# Side-chain recognition between a minibinder and TsaE

Target, the tRNA threonylcarbamoyladenosine biosynthesis protein TsaE from Chromatiales (possibly a single domain): MTTIKQKLDQPQLEMLAASLAAAAPNAAVVSLQGDLGAGKTTFARAFLRALGVEGAVKSPTYTIVEPYEVSVNGRSLAVRHLDLYRLSDAEELEYLGVRDEIGQALFLIEWLSALGEHQGGFQVDLSVDLLSVPSHPELRYVELTGHTFKAMRWLDCLS

Starting binder, 90 residues: MRIVRLTVDVKPEYARQLTEHVKSFVDYMRSKGFKIKHSLKGKPLSKNIIRFRVVFEIEEENERRKRRAKEYVEFLIELFSNISIFLKIN

This is the structural model for those sequences.
Amino acid sequence: MTTIKQKLDQPQLEMLAASLAAAAPNAAVVSLQGDLGAGKTTFARAFLRALGVEGAVKSPTYTIVEPYEVSVNGRSLAVRHLDLYRLSDAEELEYLGVRDEIGQALFLIEWLSALGEHQGGFQVDLSVDLLSVPSHPELRYVELTGHTFKAMRWLDCLS
Amino acid sequence: MRIVRLTVDVKPEYARQLTEHVKSFVDYMRSKGFKIKHSLKGKPLSKNIIRFRVVFEIEEENERRKRRAKEYVEFLIELFSNISIFLKIN
């Protein structure tokens, strides 16, 4: 397990997201963790933009799942942005059929804790923890944790 | 030369995850410059249990790098333990 810790402002957080996106594997589960307003959606948008998502990046707060299909150097990449904050029960997620795409898509998941301590059975590859810095509302403690060898190799690709 | 032999029993729904852990481990080790060979063989013990036998052959002479490889193997064993019914290091 590999952990990288940094203290970042918003432009630096967006740069980190873009760097991770540039090195992203074709499939992974990314858990975005932090309180309301911590920067999870800001991170997700920067990540998606760096993968080449154009136009409006829709918030999945009400839809639960926002799908994206991008082309990176002629290679198709499926991305799923999830926000589980408003999830009423775990069966709602199952009806959306997202589990069948594990191992075949890149998942950015906000509020995975809504599925309980076992995270609904998701194997998380990479977690991004965003914590406020006391007396510095413009800064975040940002912690990247690789939970699998895939994620450790992904983190190694950051200079 | 170090040889690591593991027996891992998993439920069928974890078979893909186990094979991905093995593949990712080998890829990671090679990215760190280790010479590694592996074999992975699975057979059903019942409709609810698949037994995997995993063997890694790791070539390294440097003592610091041997310790690093051992740490990576221990991490792989931890990943297996999260999904296994049974895990034995031979």

The site comprised the target's helical residues F149, K150, M152, R153 and D156, with loop residues M1, I102, G103, Q123, H147 and T148. Two binder helices faced it. Nothing here was made or measured; all structures and binding effects are predictions.

## Design 1: S24->F + K32->D

On the binder's first helix, S24 lay against target F149 and K150, while K32 formed a salt bridge with target D156. The variant was predicted to bind far worse. It had no reliable pose. Phenylalanine may have crowded the site, and aspartate would have set like charges together.

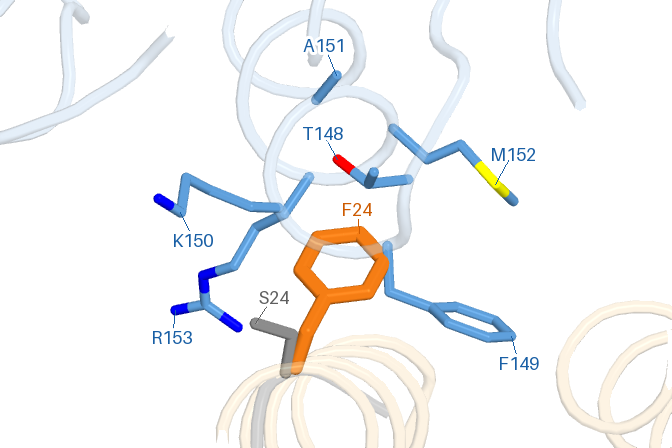
S24->F overlaid on the earlier pose near target F149 and K150, with the old side chain gray, the new one orange and target residues blue. Throughout, dashed lines are the polar contacts of just the one model drawn; the text follows the consensus of the predictions, so the two can differ.

## Design 2: F25->Q + L76->T

F25 and L76, one from each helix, both contacted target F149. In the model, these substitutions made the binder much less sticky. Its placement became uncertain, plausibly because polar side chains covered the aromatic ring poorly.

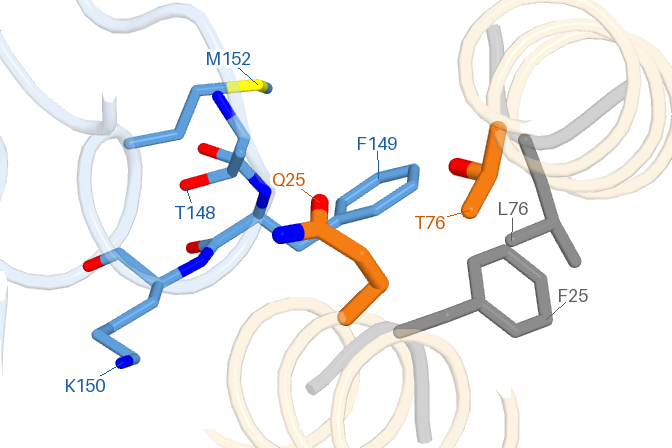
F25->Q + L76->T overlaid on the earlier pose near target F149.

## Design 3: E20->D + F75->E

E20 rested against target K150, and F75, on the second helix, spanned target M1, H147, T148, F149 and M152. The pair was a large setback for predicted binding. No convincing complex emerged. Burying glutamate in a largely nonpolar patch was the likelier problem.

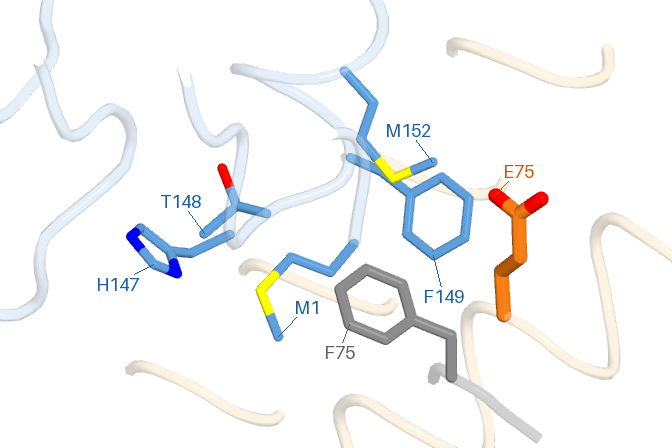
F75->E beside target M1, H147, F149 and M152.

## Design 4: D27->T + K32->M

D27 made a hydrogen bond involving backbone with target R153, and K32 paired with target D156. The predicted change in binding was a large decrease. The binder found no dependable position, perhaps because both substitutions removed charges complementary to the target.

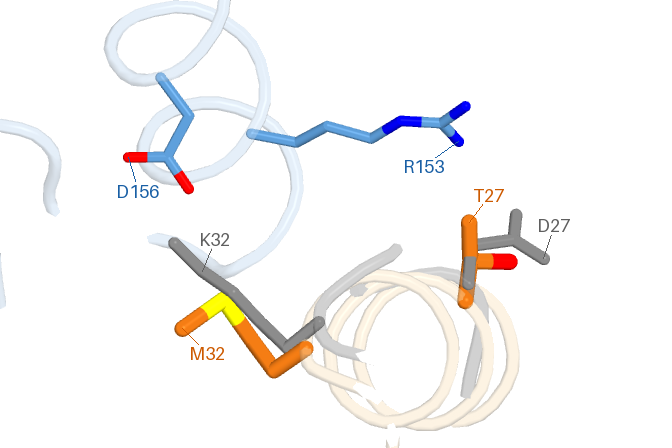
D27->T + K32->M beside target R153 and D156.

## Design 5: H21->L + L76->I

H21 grazed target Q123 and T148, while L76 met target F149. On this prediction, the substitutions would make binding much weaker. The pose was unresolved. Isoleucine kept the hydrophobicity, but its branch near the backbone may have suited the helix poorly; losing histidine could also have mattered.

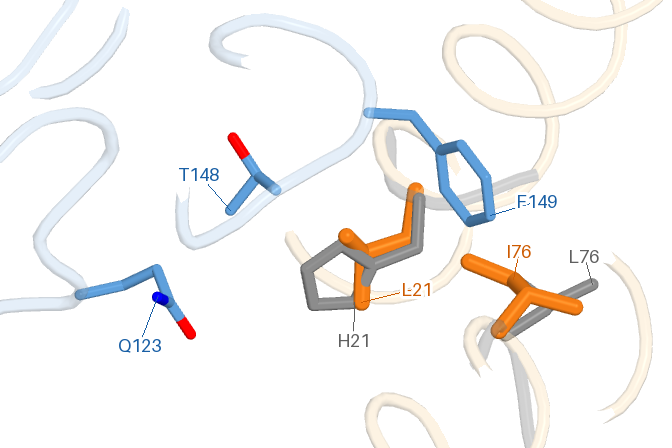
H21->L + L76->I overlaid on the earlier pose near target Q123, T148 and F149.

## Design 6: F25->L + L76->V

F25 and L76 both bordered target F149. The mutant was expected to bind far less avidly than the running best. It could not be placed reliably. Both replacements were nonpolar but smaller, suggesting that shape mattered as well as hydrophobicity.

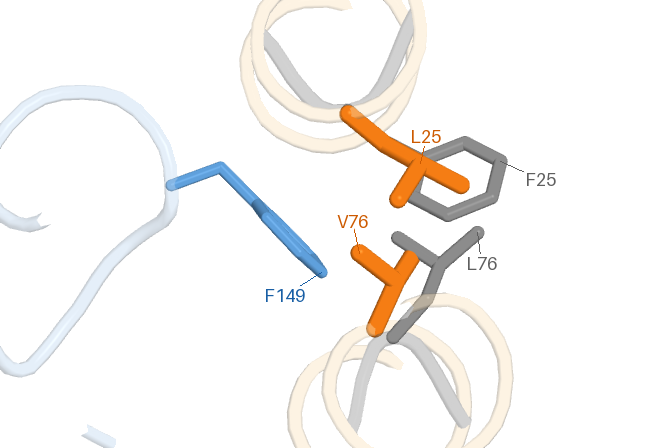
F25->L + L76->V overlaid on the earlier pose near target F149.

## Design 7: F25->M + Y72->D

The rings of F25 and Y72 flanked target F149. This variant was computed to bind much worse. Its orientation was uncertain. Aspartate would have brought charge beside a hydrophobic ring, and flexible methionine may have been a poor stand-in for phenylalanine.

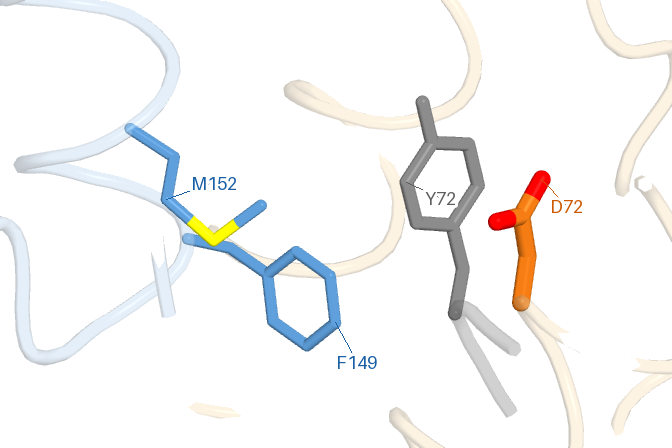
Y72->D overlaid on the earlier pose near target F149 and M152.

## Design 8: R16->L + E20->K

On the first helix, R16 brushed target I102 and Q104, and E20 adjoined target K150. The substitutions rendered the modelled binder far less sticky. No trustworthy pose remained. The new lysine may have repelled K150, while leucine gave up arginine's hydrogen-bonding ability.

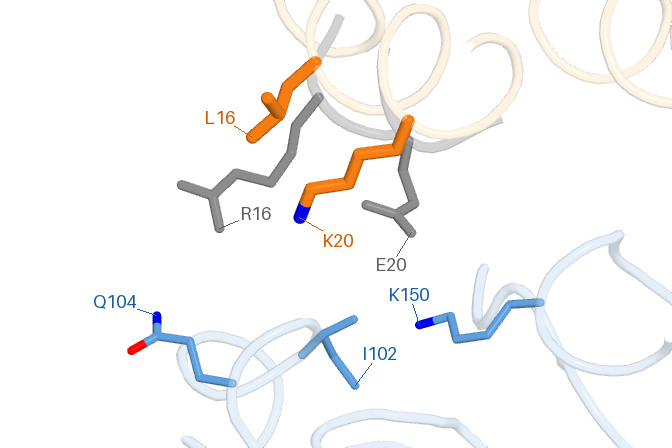
R16->L + E20->K beside target I102, Q104 and K150.

## Design 9: S24->V + Y72->M

S24 touched target F149 and K150, and Y72 leaned on F149. The result was predicted to be a much poorer binder. It lacked a credible pose. Valine offered nothing to the charge of K150, and methionine may have packed less snugly, though neither explanation was isolated.

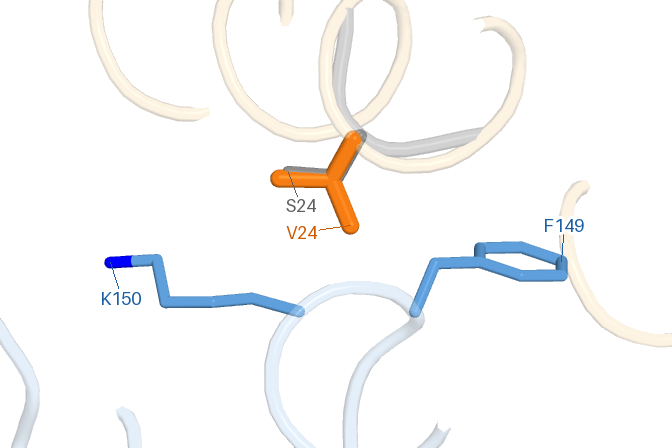
S24->V overlaid on the earlier pose near target F149 and K150.

## Design 10: Y72->L + N82->K

On the second helix, Y72 contacted target F149, whereas N82 had no persistent partner. The computed change in binding was a large increase, and this design became the running best. L72 still met F149, and K82 just reached target Q123. Leucine may have fitted the ring better than tyrosine, methionine or aspartate, but the credit could not be divided between the substitutions.

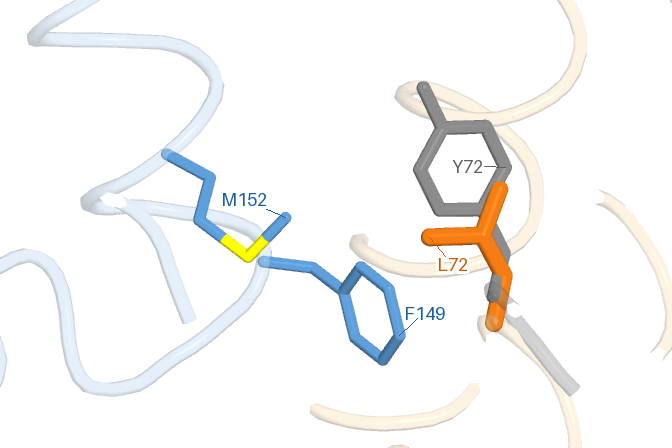
Y72->L beside target F149 and M152.

## Design 11: D27->F + L76->A

In the running best, D27 formed a salt bridge with target R153, and L76 covered part of target F149. As predicted here, binding would become much weaker. F27 lay against R153 and A76 still reached F149. Binder E20 gained a salt bridge to target K150, while binder S31 lost R153. The missing charge at 27 and reduced bulk at 76 probably outweighed that new bridge.

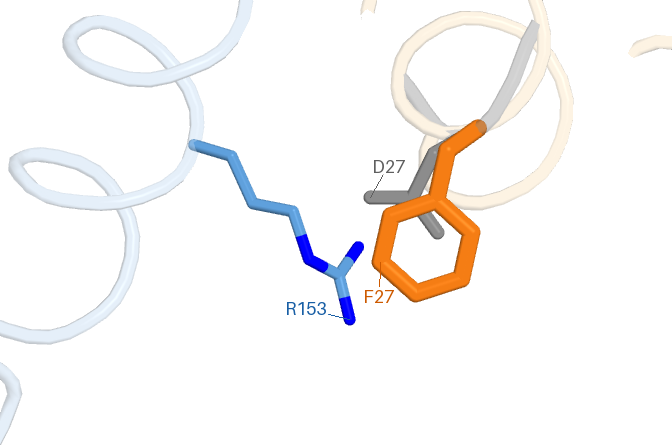
D27->F beside target R153.

## Design 12: F25->Y + K32->Y

F25 adjoined target F149, and K32 was paired with target D156. The mutant was expected to bind much less avidly than the running best. Y25 kept the F149 contact, and Y32 touched and hydrogen-bonded to D156. A neutral bond may not have replaced the ion pair, or the extra hydroxyl at 25 may have been hard to bury.

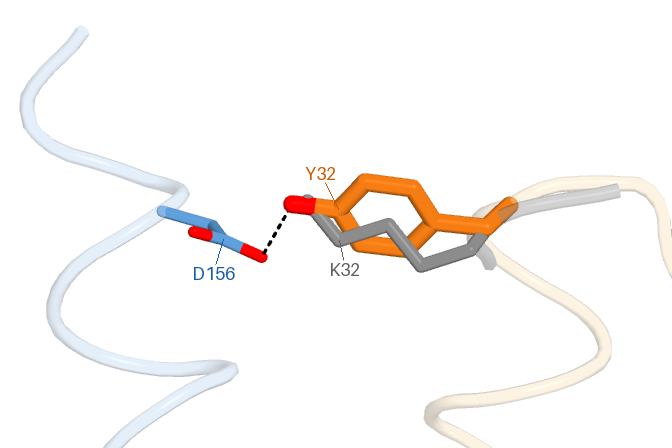
K32->Y beside target D156.

## Design 13: S24->D + V73->T

S24 sat against target F149 and K150; V73, on the second helix, had no lasting target contact. The variant was predicted to bind better, and it became the running best, retaining L72 and K82. D24 kept serine's partners, and T73 remained outside the interface. Negative charge near K150 may have helped, although no salt bridge appeared and an indirect effect of T73 remained possible.

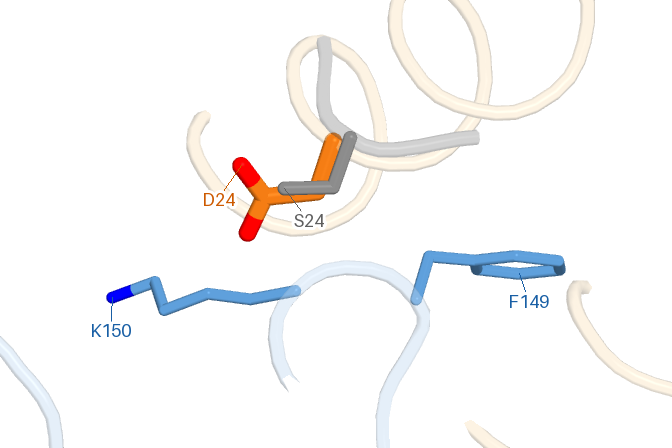
S24->D beside target F149 and K150.

## Design 14: D24->W + L76->Y

D24 contacted target F149 and K150, and L76 also met F149. This pair left the modelled binder far less sticky. No pose was well supported. Two large rings probably overfilled the space around F149.

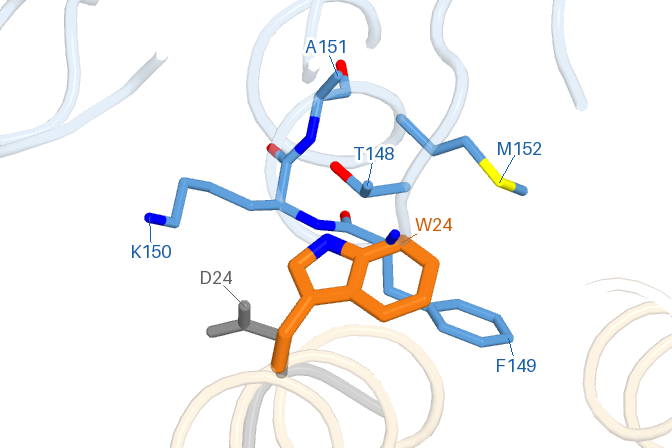
D24->W overlaid on the earlier pose near target F149 and K150.

## Design 15: D24->W + F25->M

Neighbors D24 and F25 both touched target F149, with D24 also reaching K150. This design was predicted to be a far worse binder. Its placement was again doubtful. Every aromatic tried at 24 had accompanied a lost pose, consistent with limited room, though each came with another interface substitution.

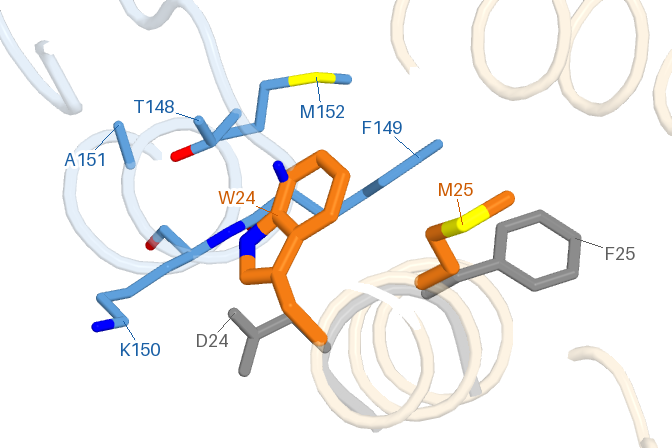
D24->W + F25->M overlaid on the earlier pose near target F149, K150 and M152.

## Design 16: R16->K + F75->Y

R16 now hydrogen-bonded to the backbone of target I102, and F75 covered the patch from target M1 to H147, T148, F149 and M152. Predicted binding showed essentially no change, and the running best stayed. K16 only skimmed target I102, G103 and Q104. Y75 kept the patch except T148 and hydrogen-bonded to the H147 backbone. Retaining a ring probably preserved the packing, and the new bond may have offset the lost one.

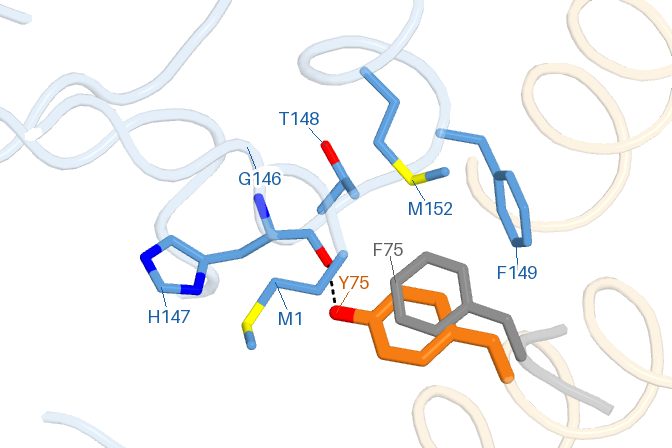
F75->Y beside target M1, H147, F149 and M152.

## Design 17: D24->A + R64->K

D24 lay beside target F149 and K150, while R64, on the second helix, had no regular partner. By this prediction, the pair would weaken binding. A24 kept both contacts and K64 made no steady ones. The contacts did not explain the decline, but it fitted the idea that negative charge at 24 helped.

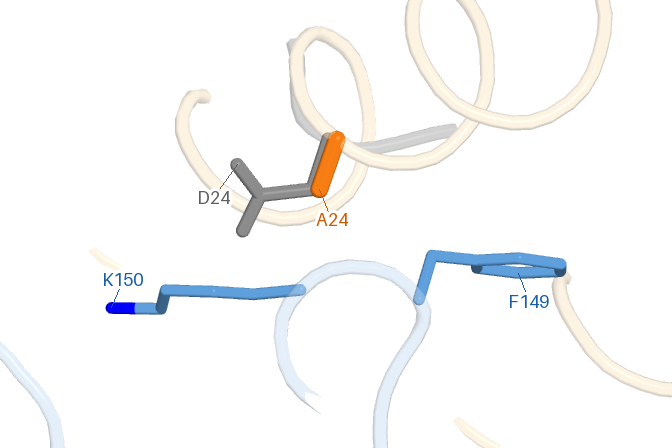
D24->A beside target F149 and K150.

## Design 18: S31->T + R68->Q

S31 touched target R153, and R68, on the second helix, had no sustained contact. The mutant was expected to bind less avidly than the running best. T31 still met R153, Q68 stayed off the interface, and binder Q17 gained a hydrogen bond to target Q123. These contacts left the loss unexplained.

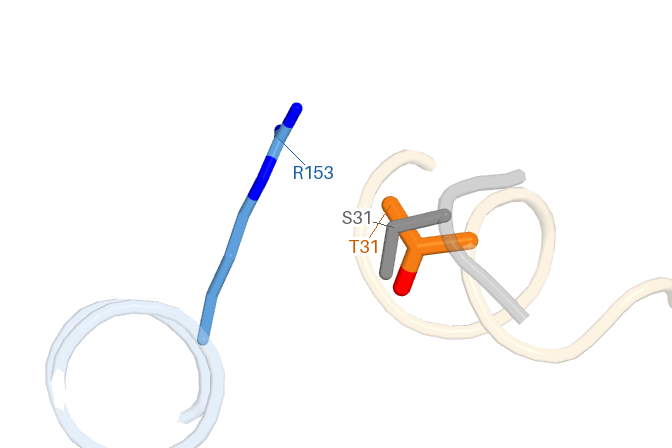
S31->T beside target R153.

## What the target favored

Design 13 was the best overall, with a confidently modelled interface and far better predicted binding than the start. It carried S24->D + Y72->L + V73->T + N82->K.

Final binder: MRIVRLTVDVKPEYARQLTEHVKDFVDYMRSKGFKIKHSLKGKPLSKNIIRFRVVFEIEEENERRKRRAKELTEFLIELFSKISIFLKIN

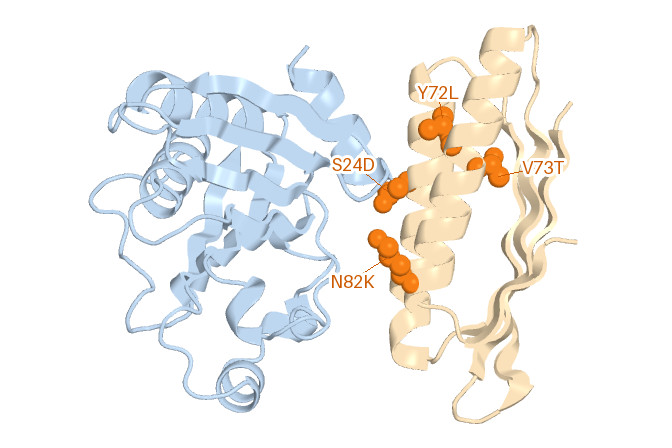
The final complex, with the target pale blue, the binder pale orange and side chains differing from the start as orange spheres.

The predictions favored a closely fitted hydrophobic enclosure for target F149, built from binder F25, Y28, L72, F75, L76 and L79. Position 75 suited an aromatic ring, either phenylalanine or tyrosine, and position 72 did best with leucine. Every design that replaced F25 or L76 fared far worse, even with similar side chains.

Around this core, they favored small, acidic D24 near target K150, D27 and S31 near target R153, and positive K32 opposite target D156. Binder R16 and Q17 reached target I102 and Q123 at the edge.

They disfavored charge in the core, bulk at 24, and removing or reversing the charges at 20, 27 and 32. Because all substitutions came in pairs, these preferences remained inferences rather than isolated effects.